# Side-chain preferences at a nanobody interface with a GreA/GreB family elongation factor

The target is a GreA/GreB family elongation factor from Verrucomicrobium.

Target sequence: MKSSPLFAISQSDLHTLRTFLEHDDAFNPLDARERGLLVDRLREAKVVDDESKDGLSVAGLQTLVQVEDLSTSPPDRFDFTLVLPHEANFEDDQISILSPLGAAVFGRAAGTQVAMDSPTGTRRLQLLAVFKKAAIH

Starting nanobody, numbered sequentially along its chain: QVQLVESGGGLVQPGGRLRLSCAASGFTSLIKYTQWYRQSPGTERELVAAISSNELVIDYGDSVKGRFTISRDNAKTTVYLEMNSLKPEDTATYYCSAFINKENYWGRGTQVTVSS

Here is the predicted structure of the unmutated complex.
């Protein structure tokens, strides 16, 4: 089955992204291409309540995302925090929503499989779990 | 404990292409990220591209997005940088770096010169 899964975004993440897009500050301004990509994704996104079942299970901003790479044998586990582009720090596993990995998981629900395009081909990932960052203390 | 050897640099005309290689040896299983940096005279060293050993994290500097591609040869622990549509401003010494235990280990660099 080929599917184009629905993107879902929480109310709080929608507010954050709209504010981010409206206030292009001096620290890490988006270029025009990156802006267009975010606007397009927001235009198509399903909005869910933050405390709903869907809102708690979707990979959103400042969530700890756990994936398993099904393209390896044995499958590799990788955990990361999903962040805005200017907050990215791959050395601390803080991954931008505009990166290939971030774009593949952003707005997707725990328990689903996602595809990530890479230079060597499409990688298949199992989205194992999503946690709010505060719950991981 | 890890050694990095860059190759593939040289002189190329604008619009041309080059492929850089970074061959890692030693305790390569400890590498979390392999990165390409560059530095031209009078400028700060800047990140060009990065790839994690699991290949799930890939990042590019703004000035090279869409023109450069980082990739990895899993069998040989070699990381490549495919550079297309080269411009004079891409002229720099290119350095390979491996991130291990919160530290970067550096190769000696390879020169890329884009000139007509």
């Amino acid at each position: 089955m080929k599917s184009s899964p629905l993107f879902a975004i929480s109310q709080s993440d929608l507010h954050t992204l709209r504010t981010f897009l409206e206030h292009d500050d001096a620290f890490n301004p988006l270029d025009a291409r990156e802006r267009g990509l975010l606007v397009d994704r927001l235009r198509e996104a399903k909005v869910v309540d933050d405390e709903s079942k869907d809102g708690l299970s979707v990979a959103g901003l400042q969530t700890l995302v756990q994936v398993e790479d099904l393209s390896t044998s044995p499958p590799d586990r990788f955990d990361f925090t999903l962040v805005l582009p200017h907050e990215a720090n791959f050395e601390d596993d803080q991954i931008s929503i505009l990166s290939p990995l971030g774009a593949a998981v952003f707005g997707r629900a725990a328990g689903t499989q996602v595809a990530m395009d890479s230079p060597t081909g499409t990688r298949r990932l199992q989205l194992l779990a999503v946690f709010k960052k505060a719950a991981i203390h | 404990q890890v050694q990095l050897v860059e190759s593939g640099g040289g002189l190329v005309q604008p619009g041309g292409r080059l492929r850089l290689s970074c061959a890692a040896s030693g305790f390569t299983s400890l590498i979390k990220y392999t990165q390409w940096y560059r530095q031209s005279p009078g400028t700060e060293r800047e990140l060009v591209a990065a790839i994690s050993s699991n290949e799930l994290v890939i990042d590019y500097g703004d000035s090279v997005k869409g023109r450069f591609t980082i990739s990895r040869d899993n069998a040989k622990t070699t990381v490549y940088l495919e550079m297309n549509s080269l411009k004079p401003e891409d002229t720099a010494t290119y350095y390979c770096s491996a991130f291990i235990n919160k530290e970067n280990y550096w190769g000696r660099g390879t020169q890329v010169t884009v000139s007509s």

All structures and binding outcomes here are model predictions, and experiments might show otherwise.

## CDR2 and the target's aromatic residues

The first trial, V57M in CDR2, ranks far lower than the starting design, which remains the incumbent. Valine rests against the target's strand residues F78 and I95. With methionine the complex cannot be modelled reliably, so no contacts explain the drop.

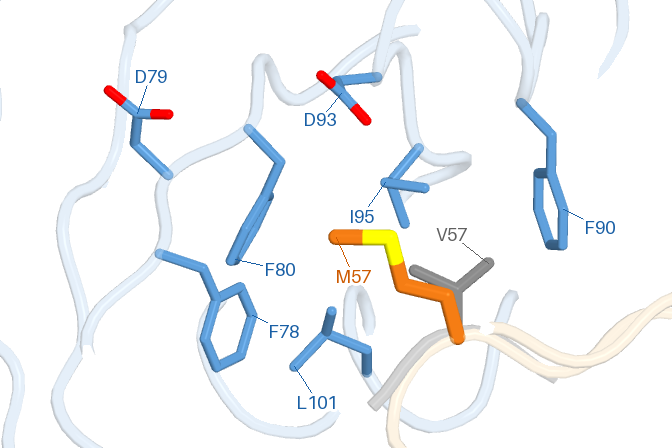
V57M near target F78, F90 and I95, with the old side chain gray, the new one orange and target residues blue. Dashes in these pictures mark polar contacts in a single prediction; only those that persist from model to model count as bonds in the text.

A50Y/F99L, spanning CDR2 and CDR3, scores above the start and becomes the incumbent. Tyrosine replaces alanine against the target's loop residue F90, leucine touches F90 as well as target E91, and binder K102 gains a salt bridge to target D92. Fuller burial of F90 may help, but neither edit can be credited alone.

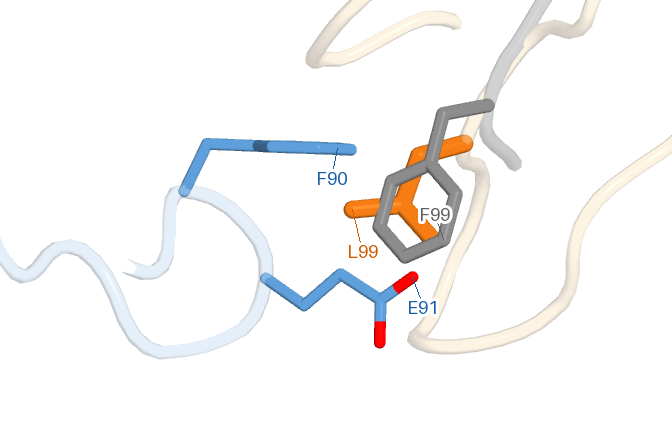
The F99L edit beside target F90 and E91.

V57M, repeated on this background, ranks higher and is kept. The longer side chain retains target F78 and I95 and reaches F80. Binder L56, D59 and S71 gain contacts with target R123, S99 and P119, respectively, while binder E55 loses its salt bridge to R123. Flexible, nonpolar methionine seems to suit this patch, but its benefit depends on one or both of the preceding edits.

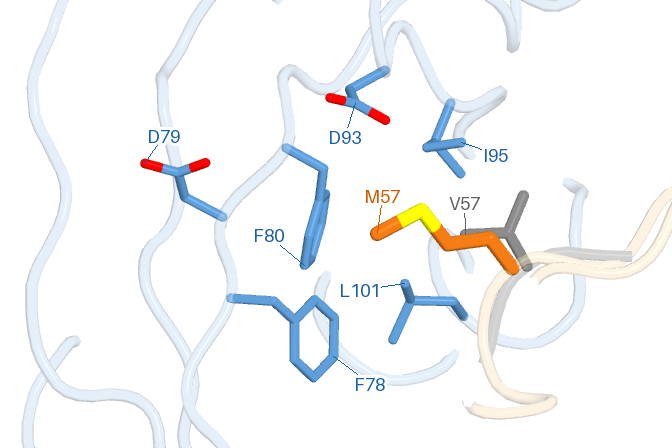
V57M among target F78, F80 and I95.

## The CDR2 edge near target R123

N54W scores far below the incumbent. Asparagine 54 hydrogen-bonds through its backbone to target R123, whereas the tryptophan variant has no dependable placement. The bulky indole may be hard to accommodate, although no contact demonstrates this.

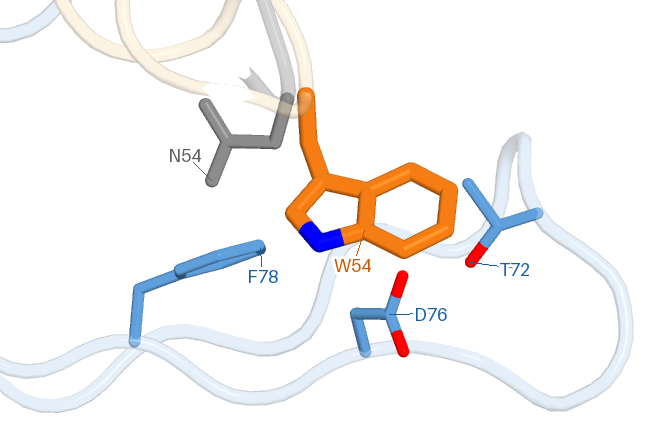
N54W near target T72, D76 and F78.

N54H/L56Y ranks lower and is dropped. Histidine meets target F78 in place of the backbone bond to R123. Tyrosine keeps most of leucine's neighbours and hydrogen-bonds to target D69, D76 and R123, but leaves M116, and binder E55 loses its bond to target T120. The new polar contacts apparently do not repay these losses.

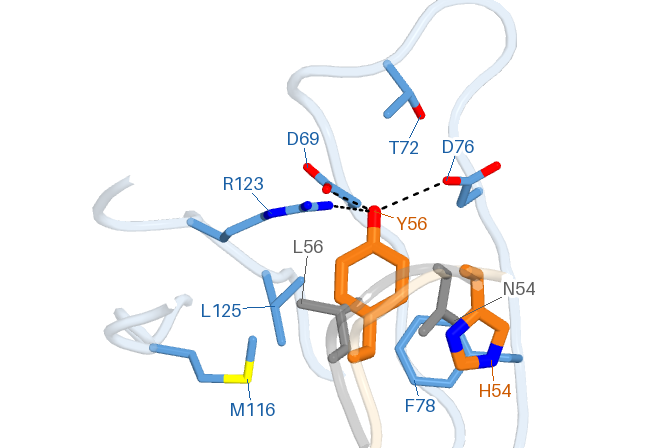
N54H/L56Y with target D69, D76, F78 and R123.

## Around the target's F90 loop

Y50F scores about level with the incumbent, so tyrosine stays. Phenylalanine still lies against target F90 and also touches I95, while binder M57 reaches target L101. The hydroxyl at this CDR2 position therefore seems dispensable.

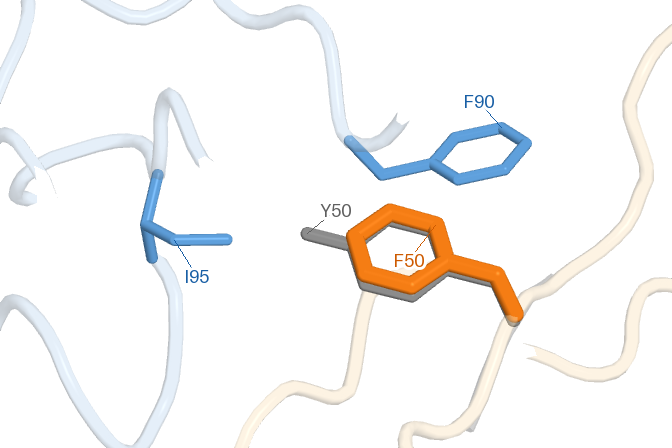
Y50F beside target F90 and I95.

The double reversion Y50A/M57V ranks far lower. Alanine still touches target F90, but with much less surface to offer, and valine gives up target F80. Binder L56 and D59 lose packing, even as Y33 and E55 regain polar contacts. Valine has already ranked below methionine alongside Y50, so it probably contributes, while alanine's share is not isolated.

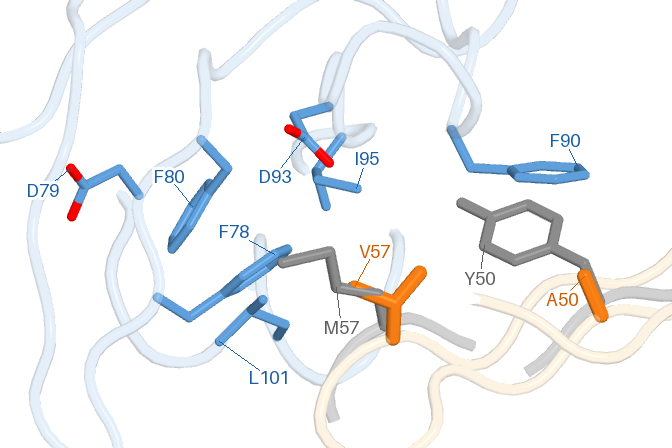
Y50A/M57V with target F78, F80, F90 and I95.

Y50D also scores far below the incumbent. The ring that meets target F90 is gone, and no credible bound arrangement emerges. A likely reason is the cost of stripping water from a carboxylate beside a hydrophobic residue in an acidic loop.

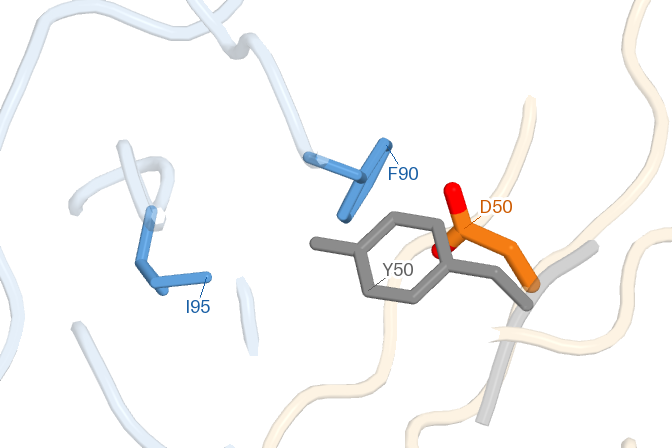
Y50D near target F90 and I95.

Y33S/Y50D, which adds a CDR1 edit, likewise ranks far lower. Binder Y33 normally leans on target F90 and hydrogen-bonds to D93, but this variant cannot be placed with confidence. Since Y50D alone does the same, the trial says little about serine.

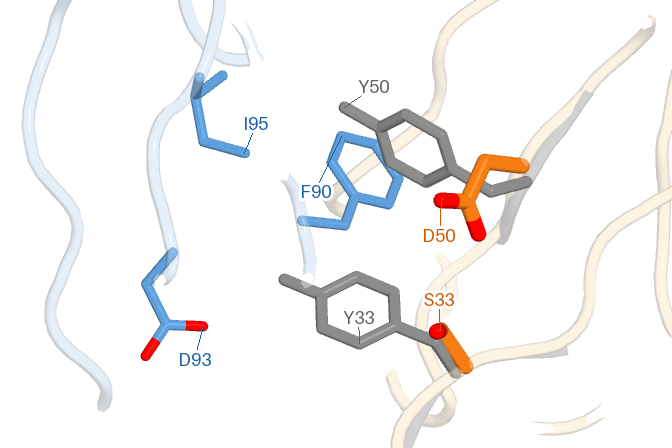
Y33S/Y50D near target F90, D93 and I95.

On its own, Y33T scores far below the incumbent. Threonine loses tyrosine's contacts with target F90 and D93 and only grazes D79 as the nanobody shifts. Binder framework residues K65 and S71 part from target E34 and P119, respectively. The ring at position 33 thus appears to help orient the whole binder.

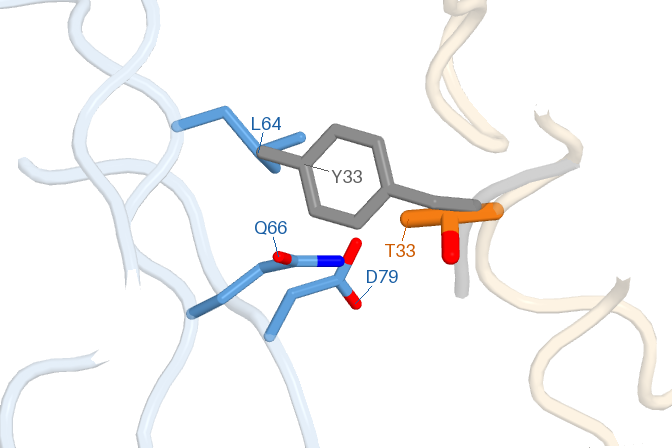
Y33T near target L64, Q66 and D79, with the old binder laid onto the new pose.

## The target's P119 region

I58Y in CDR2 ranks higher and becomes the incumbent. Isoleucine contacts only target P119, whereas tyrosine spreads across P100, S118 and P119 and hydrogen-bonds to the backbone of D117. Aromatic rings pair well with proline, and this fit, together with the new bond, plausibly explains the gain. Elsewhere, binder Y33 recovers a bond to the target F90 backbone and E55 its salt bridge to target R123. Binder M57 reaches target L101, while binder L56 and S71 lose target L125 and P119, respectively.

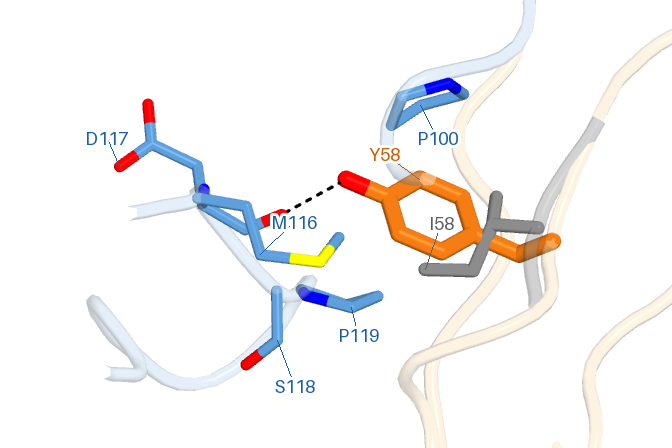
I58Y with target P100, D117, S118 and P119.

## CDR1 and CDR3 at the target's acidic loop

Y33F/L99F ranks about the same as the incumbent and is not adopted. Phenylalanine 33 keeps its contact with target F90 but loses the hydrogen bonds to that residue's backbone and to D93. Position 99 still touches target E91, and binder M57 loses target L101. Set beside Y33T, this suggests that the ring matters more than the hydroxyl, although the second edit could mask a cost.

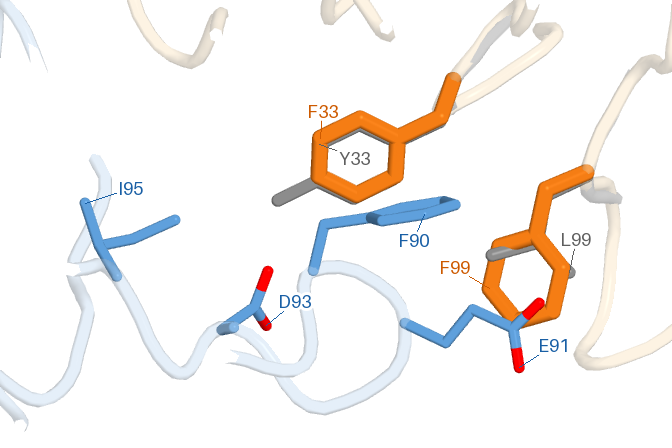
Y33F/L99F beside target F90, E91 and D93.

L99Y leaves the ranking essentially unchanged, and leucine is retained. Tyrosine preserves the contact with target E91 and adds a hydrogen bond to its backbone, while binder M57 loses target I95. This CDR3 position seems tolerant of several large side chains.

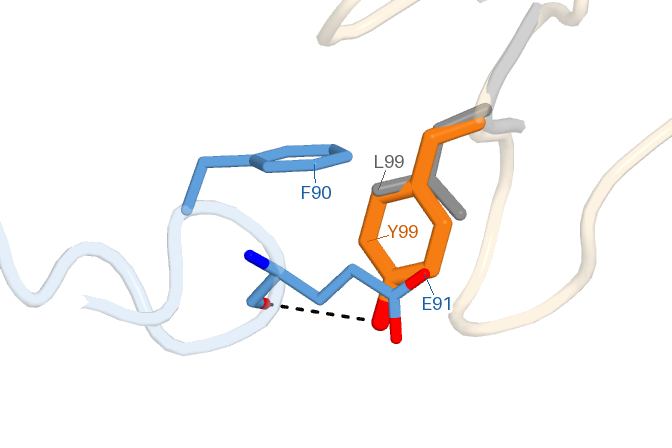
L99Y beside target F90 and E91.

## Along CDR2

Y50M/I51W scores far below the incumbent. Methionine still meets target F90, and tryptophan presses against target P119 and T120, where isoleucine only brushes P119. However, binder L47 loses target F90, binder N54 its bond to R123, and binder L56 its contact with M116. The indole may displace its neighbours, or the ring at position 50 may be missed; the trial cannot separate these.

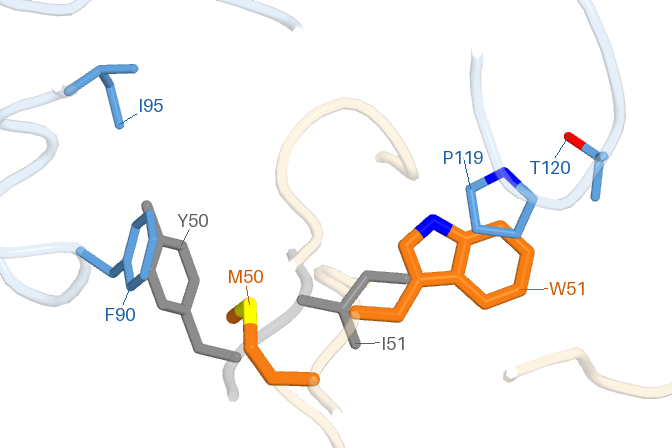
Y50M/I51W with target F90, I95, P119 and T120.

L56Y, now tested alone, ranks lower. Tyrosine keeps leucine's contacts, adds target L125 and hydrogen-bonds to D69 and R123. Yet R123 loses both its bond to the binder's N54 backbone and its salt bridge with binder E55. As in N54H/L56Y, the new bonds seem to come at the expense of the neighbouring polar network.

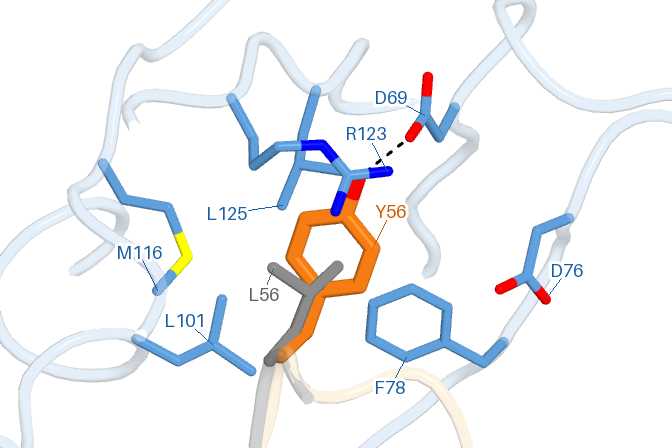
L56Y among target D69, F78, M116, R123 and L125.

E55G/Y58I scores below the incumbent. Glycine forfeits the hydrogen bond to target T120 and the salt bridge to R123, and isoleucine retreats to target P119 alone. New contacts from binder L56 to target L125 and binder T69 to target P119 do not compensate. Undoing I58Y could explain the decline by itself, so the value of E55 remains uncertain.

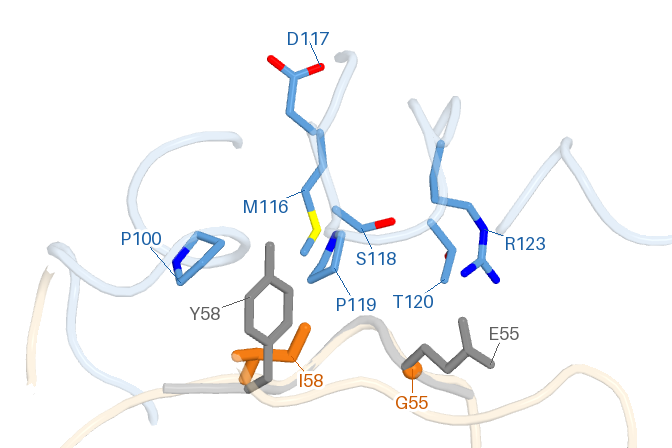
E55G/Y58I with target P100, D117, P119, T120 and R123.

## The interface as a whole

The best design carries A50Y/V57M/I58Y/F99L. It ranks far higher than the start, and its interface is predicted with confidence.

Final sequence: QVQLVESGGGLVQPGGRLRLSCAASGFTSLIKYTQWYRQSPGTERELVAYISSNELMYDYGDSVKGRFTISRDNAKTTVYLEMNSLKPEDTATYYCSALINKENYWGRGTQVTVSS

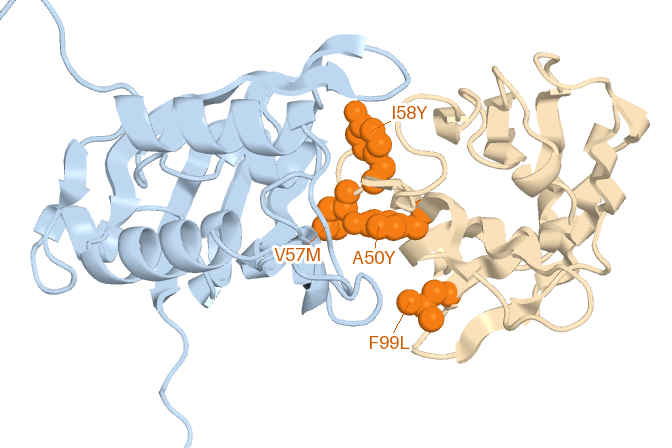
The final complex, with the target pale blue, the binder pale orange and side chains that differ from the start as orange spheres.

The predictions favor an interface carried mainly by CDR2, with support from CDR1. Around target F90, they prefer aromatic rings at binder positions 33 and 50, whose hydroxyls appear optional, while position 99 accepts leucine or an aromatic residue. Methionine at 57 suits the target's F78 and I95 patch once A50Y/F99L is present, and tyrosine at 58 suits the target's prolines and D117 backbone. Near target R123, the favored arrangement retains binder N54, E55 and L56.

The predictions disfavor aspartate at binder position 50, threonine at 33, tryptophan at 54, tyrosine at 56 and the Y50M/I51W pair. More generally, they weigh against added bulk that gains contacts of its own while disrupting the polar network around target R123.